Nanobody binding to a PF07374 family protein from Peptoniphilus

An isoleucine flanked by aspartates is the most distinctive residue of this site, a largely helical surface on a PF07374 family protein from Peptoniphilus. All structures and binding outcomes described here are computed by a structure prediction model rather than measured.

Target: MSRLTPKQYLSQIRHLDSEINSNLLLIEDLKSRALKLGGFNTGDKVQNSKSNNFTNWIDKSVDLEKKIDRQIDKLVDLKDKINREINKMSNPLHRLILINHYILDRSLIEISSTYTYDYSYIKHAHGHALQEFKRCNEEIFK

Starting nanobody: DVQLVESGGGLVQPGGSLRLSCAASESSFYLMPMAWYRQGPGEQRELVAVILSRRNTVYADSVKGRFTISRDNAKNMVYLLMSNLRPEDTAVYYCNRGLSGPWGQGTQVTVSS

Folding the sequences together gives this model.
Amino acid sequence: MSRLTPKQYLSQIRHLDSEINSNLLLIEDLKSRALKLGGFNTGDKVQNSKSNNFTNWIDKSVDLEKKIDRQIDKLVDLKDKINREINKMSNPLHRLILINHYILDRSLIEISSTYTYDYSYIKHAHGHALQEFKRCNEEIFK
Amino acid sequence: DVQLVESGGGLVQPGGSLRLSCAASESSFYLMPMAWYRQGPGEQRELVAVILSRRNTVYADSVKGRFTISRDNAKNMVYLLMSNLRPEDTAVYYCNRGLSGPWGQGTQVTVSS
Repeated sequence: MSRLTPKQYLSQIRHLDSEINSNLLLIEDLKSRALKLGGFNTGDKVQNSKSNNFTNWIDKSVDLEKKIDRQIDKLVDLKDKINREINKMSNPLHRLILINHYILDRSLIEISSTYTYDYSYIKHAHGHALQEFKRCNEEIFK
Repeated sequence: DVQLVESGGGLVQPGGSLRLSCAASESSFYLMPMAWYRQGPGEQRELVAVILSRRNTVYADSVKGRFTISRDNAKNMVYLLMSNLRPEDTAVYYCNRGLSGPWGQGTQVTVSS
């Protein structure tokens, strides 16, 4: 069985968000390494060796910046697509839960406290919301 | 198709604080990751801070602990709270929804004594 569950499908946003975060942290590390190699000089020969490594780290950071920019565009498109798919659902509580949890990155506990619901009720409703999402978007889950 | 307008810059003494604002015209603003960049005199534009989700922020090492990025989705605003400002923070600050253009006019921050 290789089909995504509704929860796995909706979790793509969180996974892509985490990938972007990791790549942004890597850019900062690469820039830090480049500054250390280029910033303090001990001699022309050492400088030239560090300059070659400096160029390599800069090139990697440019490639990673381009990748991150593409990932950000994908994240915005994915959020927009999923928002439209959620809005196919007729139950307003189900839409509220899925938007808050998967698009706005709120925990189910946060949702329950924000909207004055019992947490156990929200957990149960979340399961039903996933079932309605699947029914309204069956072409995705064949 | 997002229109972004930066404001809140000015002249401030070292150790001072400023809050930069970025107004977005897009009604789906809350879906977007947002970032602040800066470009100092004769320098390349560099990333300052990113807010991906409400809980997911990344800062450049040079500003970590001094700057805070935040957003207000009800007002379609992104903020950069800058504290303990230093002369090297002098730059034009830009907001954007990516790592590359298009860029607006930006807002000038000058830290000088």

Numbering is sequential along each chain. Initially, the binder's CDR1 lies against target Ile72, Lys79, Asp80, Ile103 and Leu104. CDR2 spans the Asp17–Leu24 helix and the Asp105 loop, while CDR3 meets Glu65, Ile68, Asp69 and Asp73. Each variant is built on and compared with the working design, the best so far.

1. After L31Y/R54G/R55G/N56G, the binder shows a predicted loss in affinity relative to the starting design. The substitutions alter Leu31, which rests on target Lys79 and Asp80, and remove CDR2 side chains contacting target Glu110, Asp105 and Asn21. No reliable complex emerges, so the cause remains unclear.

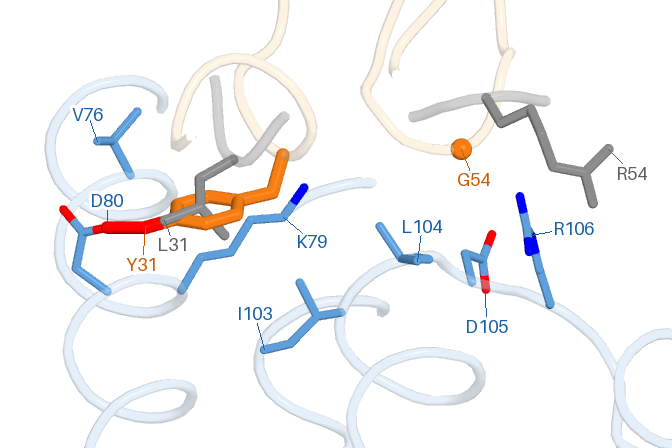
L31Y and R54G with target Lys79, Asp80, Asp105 and Arg106, showing old side chains in gray, new ones in orange and target residues in blue. Each close-up shows one of several predicted models, with close polar atoms joined by dashes; only those that persist from model to model count as bonds in the text.

2. L31F/S100R is predicted to outperform the starting design and becomes the working design. In CDR1, Phe31 keeps target Lys79 and Asp80, reaches Asn83 and Ile103, and gains a backbone hydrogen bond to Lys79. In CDR3, Arg100 replaces serine's hydrogen bond to target Asp69 with salt bridges to Asp69 and Asp73. Broader packing and complementary charge may both contribute.

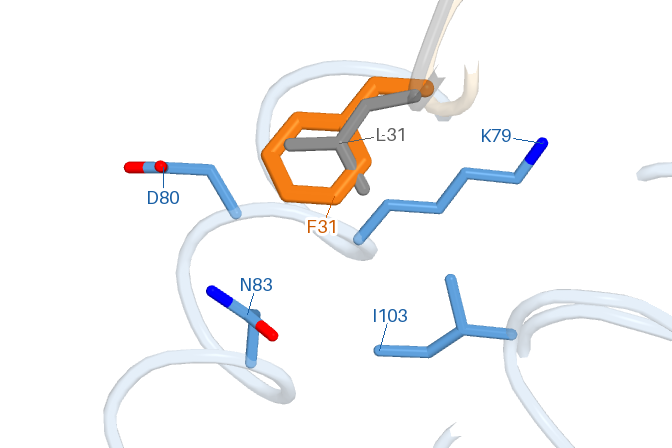
L31F with target Lys79, Asp80, Asn83 and Ile103.

3. Consider L99I/R100N, which hurts predicted binding. Binder residue 99 shifts from target Ile72 to Leu24 and Ile68, and neutral Asn100 offers only a hydrogen bond to Asp69. The lost salt bridges are a plausible cause, although CDR1 also loses contact with target Val76 and part of its packing on Ile103.

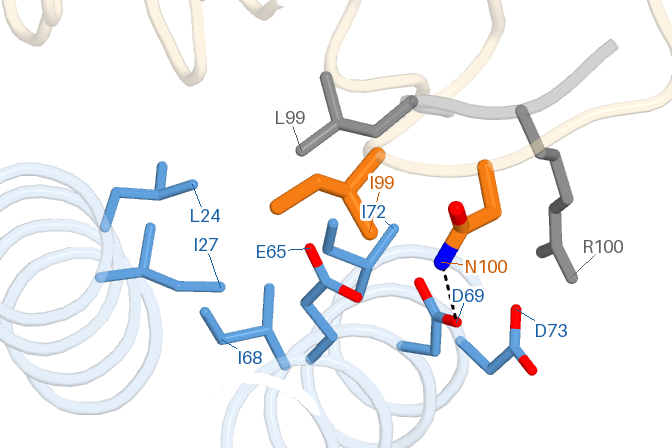
L99I and R100N with target Leu24, Ile68, Asp69, Ile72 and Asp73.

4. With F31L/S53T/R54Y/L99N, the modelled complex seems far more loosely bound. The binder gives up the Phe31 ring and Arg54's salt bridge to target Glu110, branches the serine that bonds to Asp105, and makes its contact with Ile72 polar. The placement is too uncertain to separate these effects.

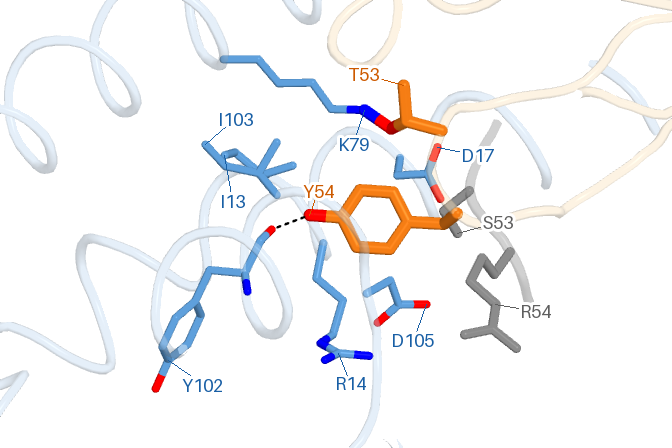
R54Y and S53T with target Asp17, Lys79, Ile103 and Asp105.

5. Next to the working design, the F31W/R100G variant is predicted to bind far worse. Tryptophan may be too bulky beside target Lys79 and Ile103, and glycine cannot pair with Asp69 or Asp73. Without a dependable structure, both explanations are conjecture.

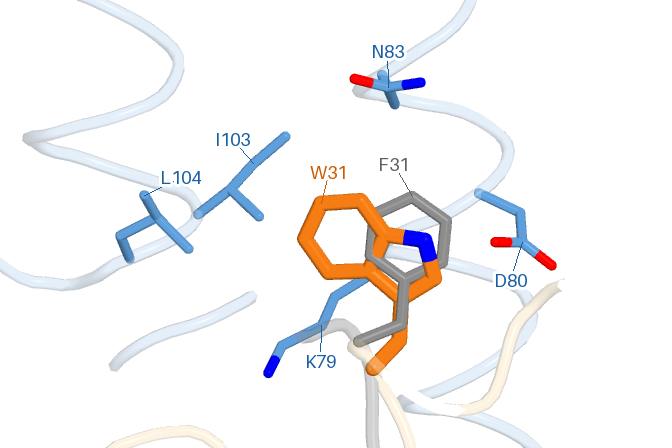
F31W with target Lys79, Asp80, Asn83 and Ile103.

6. The expectation is that L99K/R100N greatly weakens binding. A charged lysine replaces the leucine on hydrophobic target Ile72, while the arginine facing the aspartates is lost. No trustworthy arrangement is found, but moving the positive charge one position along apparently fails to preserve its role.

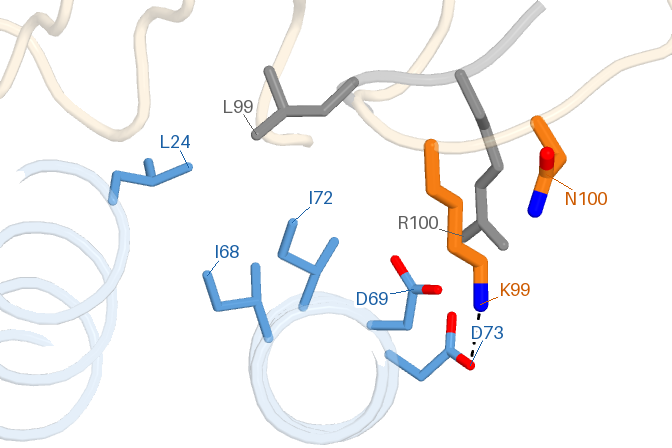
L99K and R100N with target Asp69, Ile72 and Asp73.

7. After F31L/N56G, predicted affinity falls sharply. The binder loses the ring against target Ile103 and Asn56's hydrogen bonds to Asn21 and the Asp17 backbone. Its position becomes uncertain, and since the starting design docks with Leu31, that leucine alone is an unlikely explanation.

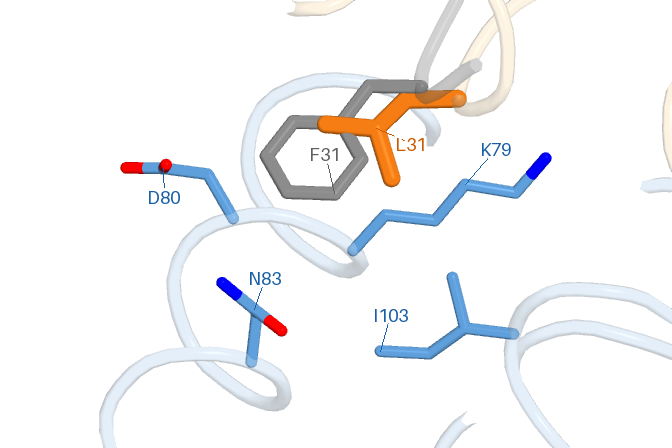
F31L with target Lys79, Asp80, Asn83 and Ile103.

8. Y30W/L52I/N56L/R100Y is computed to underperform the working design by a wide margin. It reshapes side chains lying on target Ile103 and Leu104 and on Ile20, Asn21 and Leu24, and removes the Asn56 hydrogen bonds and Arg100 salt bridges. Trading polar partners for hydrophobic bulk may be costly, but no credible complex is available to show this.

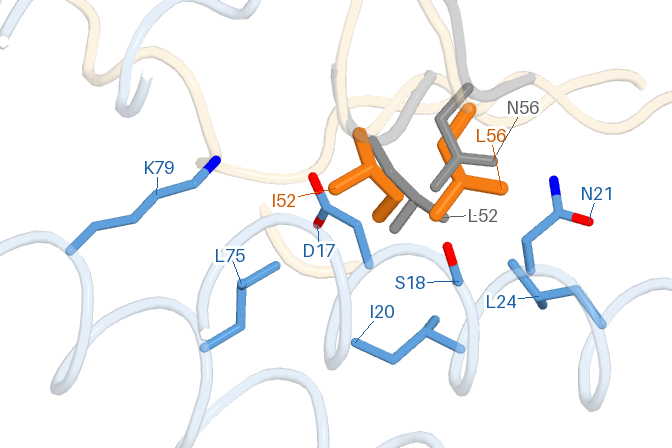
L52I and L56 from N56L, overlaid on the working design's pose, with target Asp17, Ile20, Asn21 and Leu24.

9. Consider L52T/L99Y, which severely hurts predicted binding. Threonine offers less nonpolar surface to target Ile20 and Leu24, while tyrosine demands more room than the leucine beside Ile72. The binder finds no settled position, leaving either substitution a possible cause.

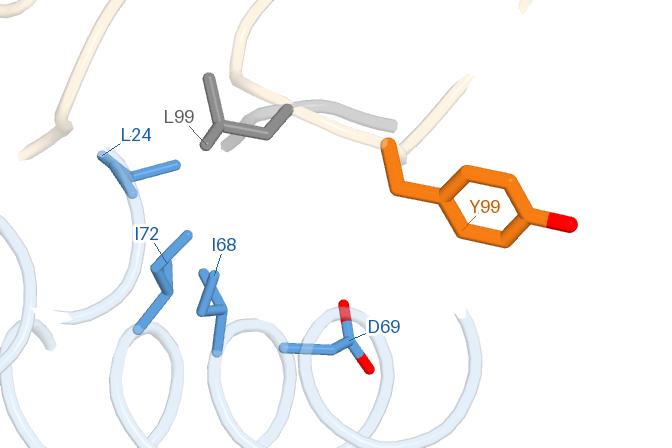
L99Y, overlaid on the working design's pose, with target Leu24, Ile68, Asp69 and Ile72.

10. With F31M/R55K/T57R/R100S, the modelled complex seems more loosely bound. Met31 loses target Ile103 and the backbone bond to Lys79, and Ser100 only grazes Asp69. In CDR2, Lys55 pairs with target Glu110 instead of Asp105, and the backbone bond from position 57 to Asn21 disappears. These losses probably add together.

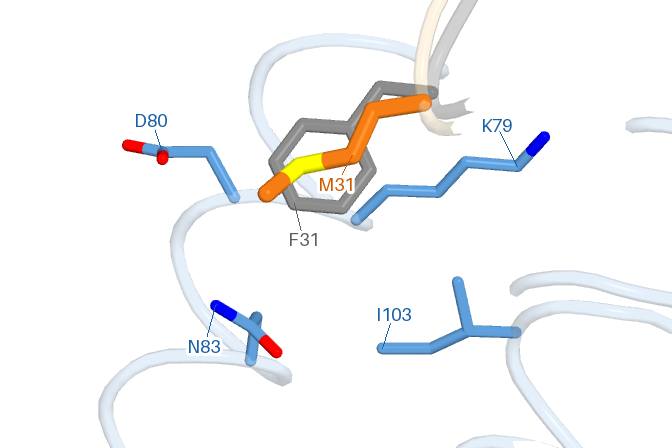
F31M with target Lys79, Asp80, Asn83 and Ile103.

11. Next to the working design, the R54Y/V58Y variant is predicted to bind worse. Tyr54 lies along target Leu104, Asp105 and Arg106, removing a repulsion with Arg106 but also the Glu110 salt bridge. Tyr58 rests on target Leu24 and Leu25 and hydrogen bonds to Glu28. Binder Tyr30 slips off Ile103, but these mixed changes do not clearly explain the decline.

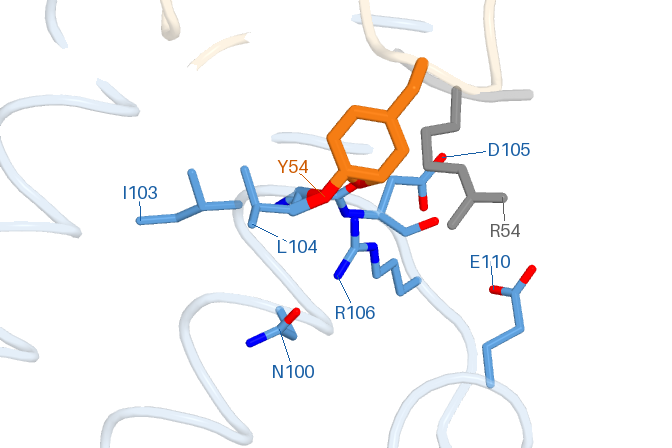
R54Y with target Leu104, Asp105, Arg106 and Glu110.

12. The expectation is that M32Y/G98Y strengthens binding, and it becomes the working design. Tyr32 keeps methionine's contact with target Val76, which binder Phe31 now also reaches. Where Gly98 scarcely met target Ile72, Tyr98 covers Leu24, Ile68 and Ile72. Burying this hydrophobic patch is a likely benefit, though neither tyrosine is tested alone.

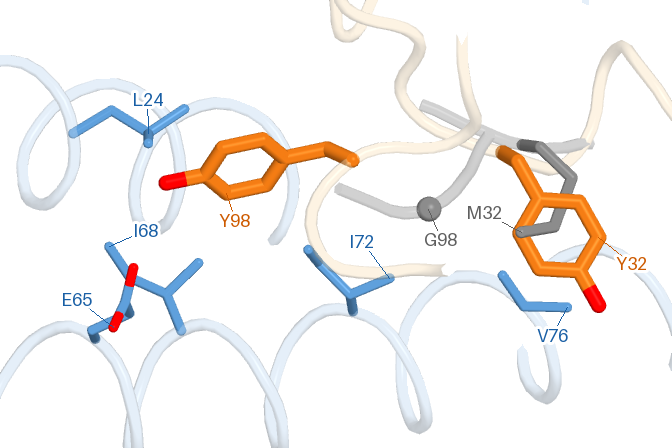
G98Y and M32Y with target Leu24, Ile68, Ile72 and Val76.

13. After Y30T/Y32L, the binder shows a large predicted loss in affinity. Thr30 keeps target Leu104 but loses Ile103, and Leu32 hardly reaches Val76. Framework Asp61 also loses its hydrogen bond to target Ser32. The shorter side chains thin the CDR1 packing, which a new salt bridge from binder Arg97 to target Asp73 apparently cannot offset.

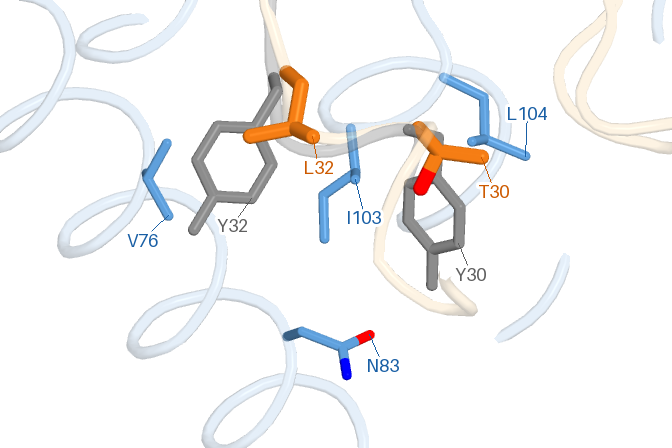
Y30T and Y32L with target Val76, Ile103 and Leu104.

14. Y30S/L52T/R54G/N56G is predicted to outperform the working design and replaces it. Ser30 and Gly56 largely withdraw from the interface. Thr52 gives up target Ile20 and Leu24 but hydrogen bonds to Asp17, as does the backbone of Gly54, which sheds both the Arg106 repulsion and the Glu110 salt bridge. Binder Ser53 adds bonds to Asp17 and Lys79, and Tyr32 reaches Ile72. Smaller side chains seem to let CDR2 settle around Asp17. L52T, R54G and N56G each appear in earlier losing variants, so their value probably depends on context.

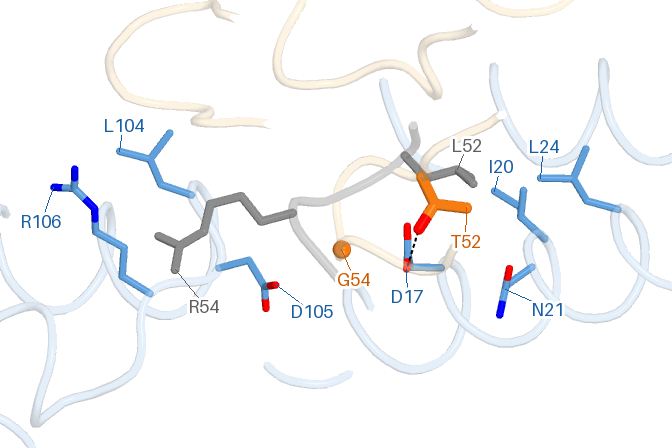
L52T and R54G with target Asp17, Asn21, Asp105 and Arg106.

15. Consider F31I/S53R/L99Y/R100M, which greatly hurts predicted binding. It removes the ring on target Val76 and Ile103, the serine hydroxyl between Asp17 and Lys79, and the charge facing Asp69 and Asp73, while enlarging the leucine on Glu65. No reliable complex remains from which to apportion the loss.

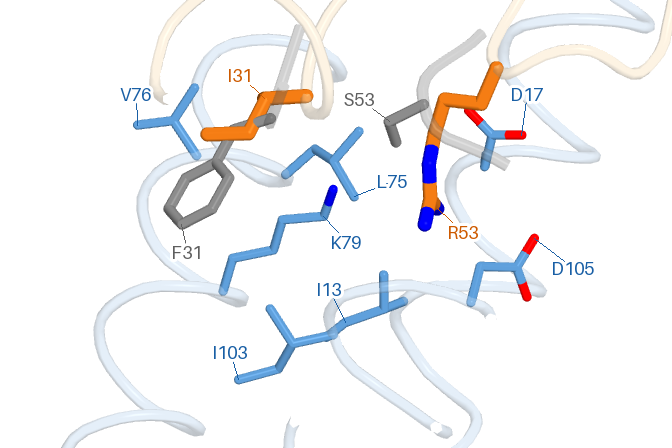
F31I and S53R with target Asp17, Val76, Lys79 and Ile103.

The best design is variant 14, which carries Y30S/L31F/M32Y/L52T/R54G/N56G/G98Y/S100R. It has a confidently modelled interface and is predicted to bind far better than the starting nanobody.

Final nanobody: DVQLVESGGGLVQPGGSLRLSCAASESSFSFYPMAWYRQGPGEQRELVAVITSGRGTVYADSVKGRFTISRDNAKNMVYLLMSNLRPEDTAVYYCNRYLRGPWGQGTQVTVSS

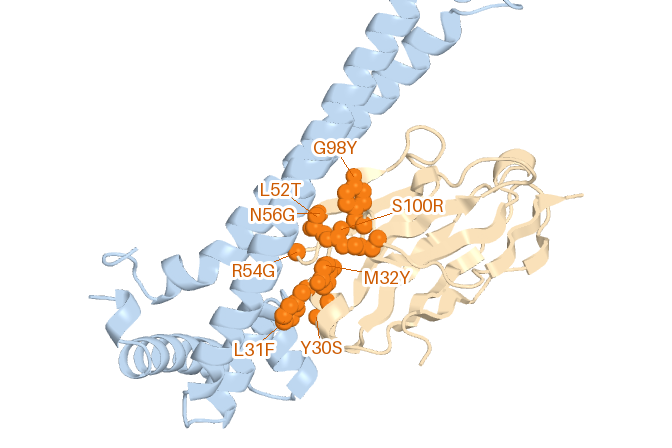
The final complex, with the target in pale blue, the binder in pale orange and side chains differing from the start as orange spheres.

The predictions favor aromatic side chains on the target's hydrophobic surface: binder Phe31 against Val76, Lys79 and Ile103, Tyr32 against Ile72 and Val76, and Tyr98 against Leu24 and Ile68. They favor positive charge opposite acidic residues, with binder Arg100 at Asp69 and Asp73, and Arg55 at Asp105. Around target Asp17 they favor a compact, hydrogen-bonding CDR2 of Thr52, Ser53 and Gly54. Binder Pro33, Val50 and Val58 supply further packing, while framework Asp72 pairs with target Arg106.

The predictions disfavor replacing Phe31, Leu99 or Arg100, shortening Tyr32, or adding bulk to CDR2 at positions 53, 54 and 56–58. Because every variant combines substitutions, these preferences describe combinations more securely than individual residues.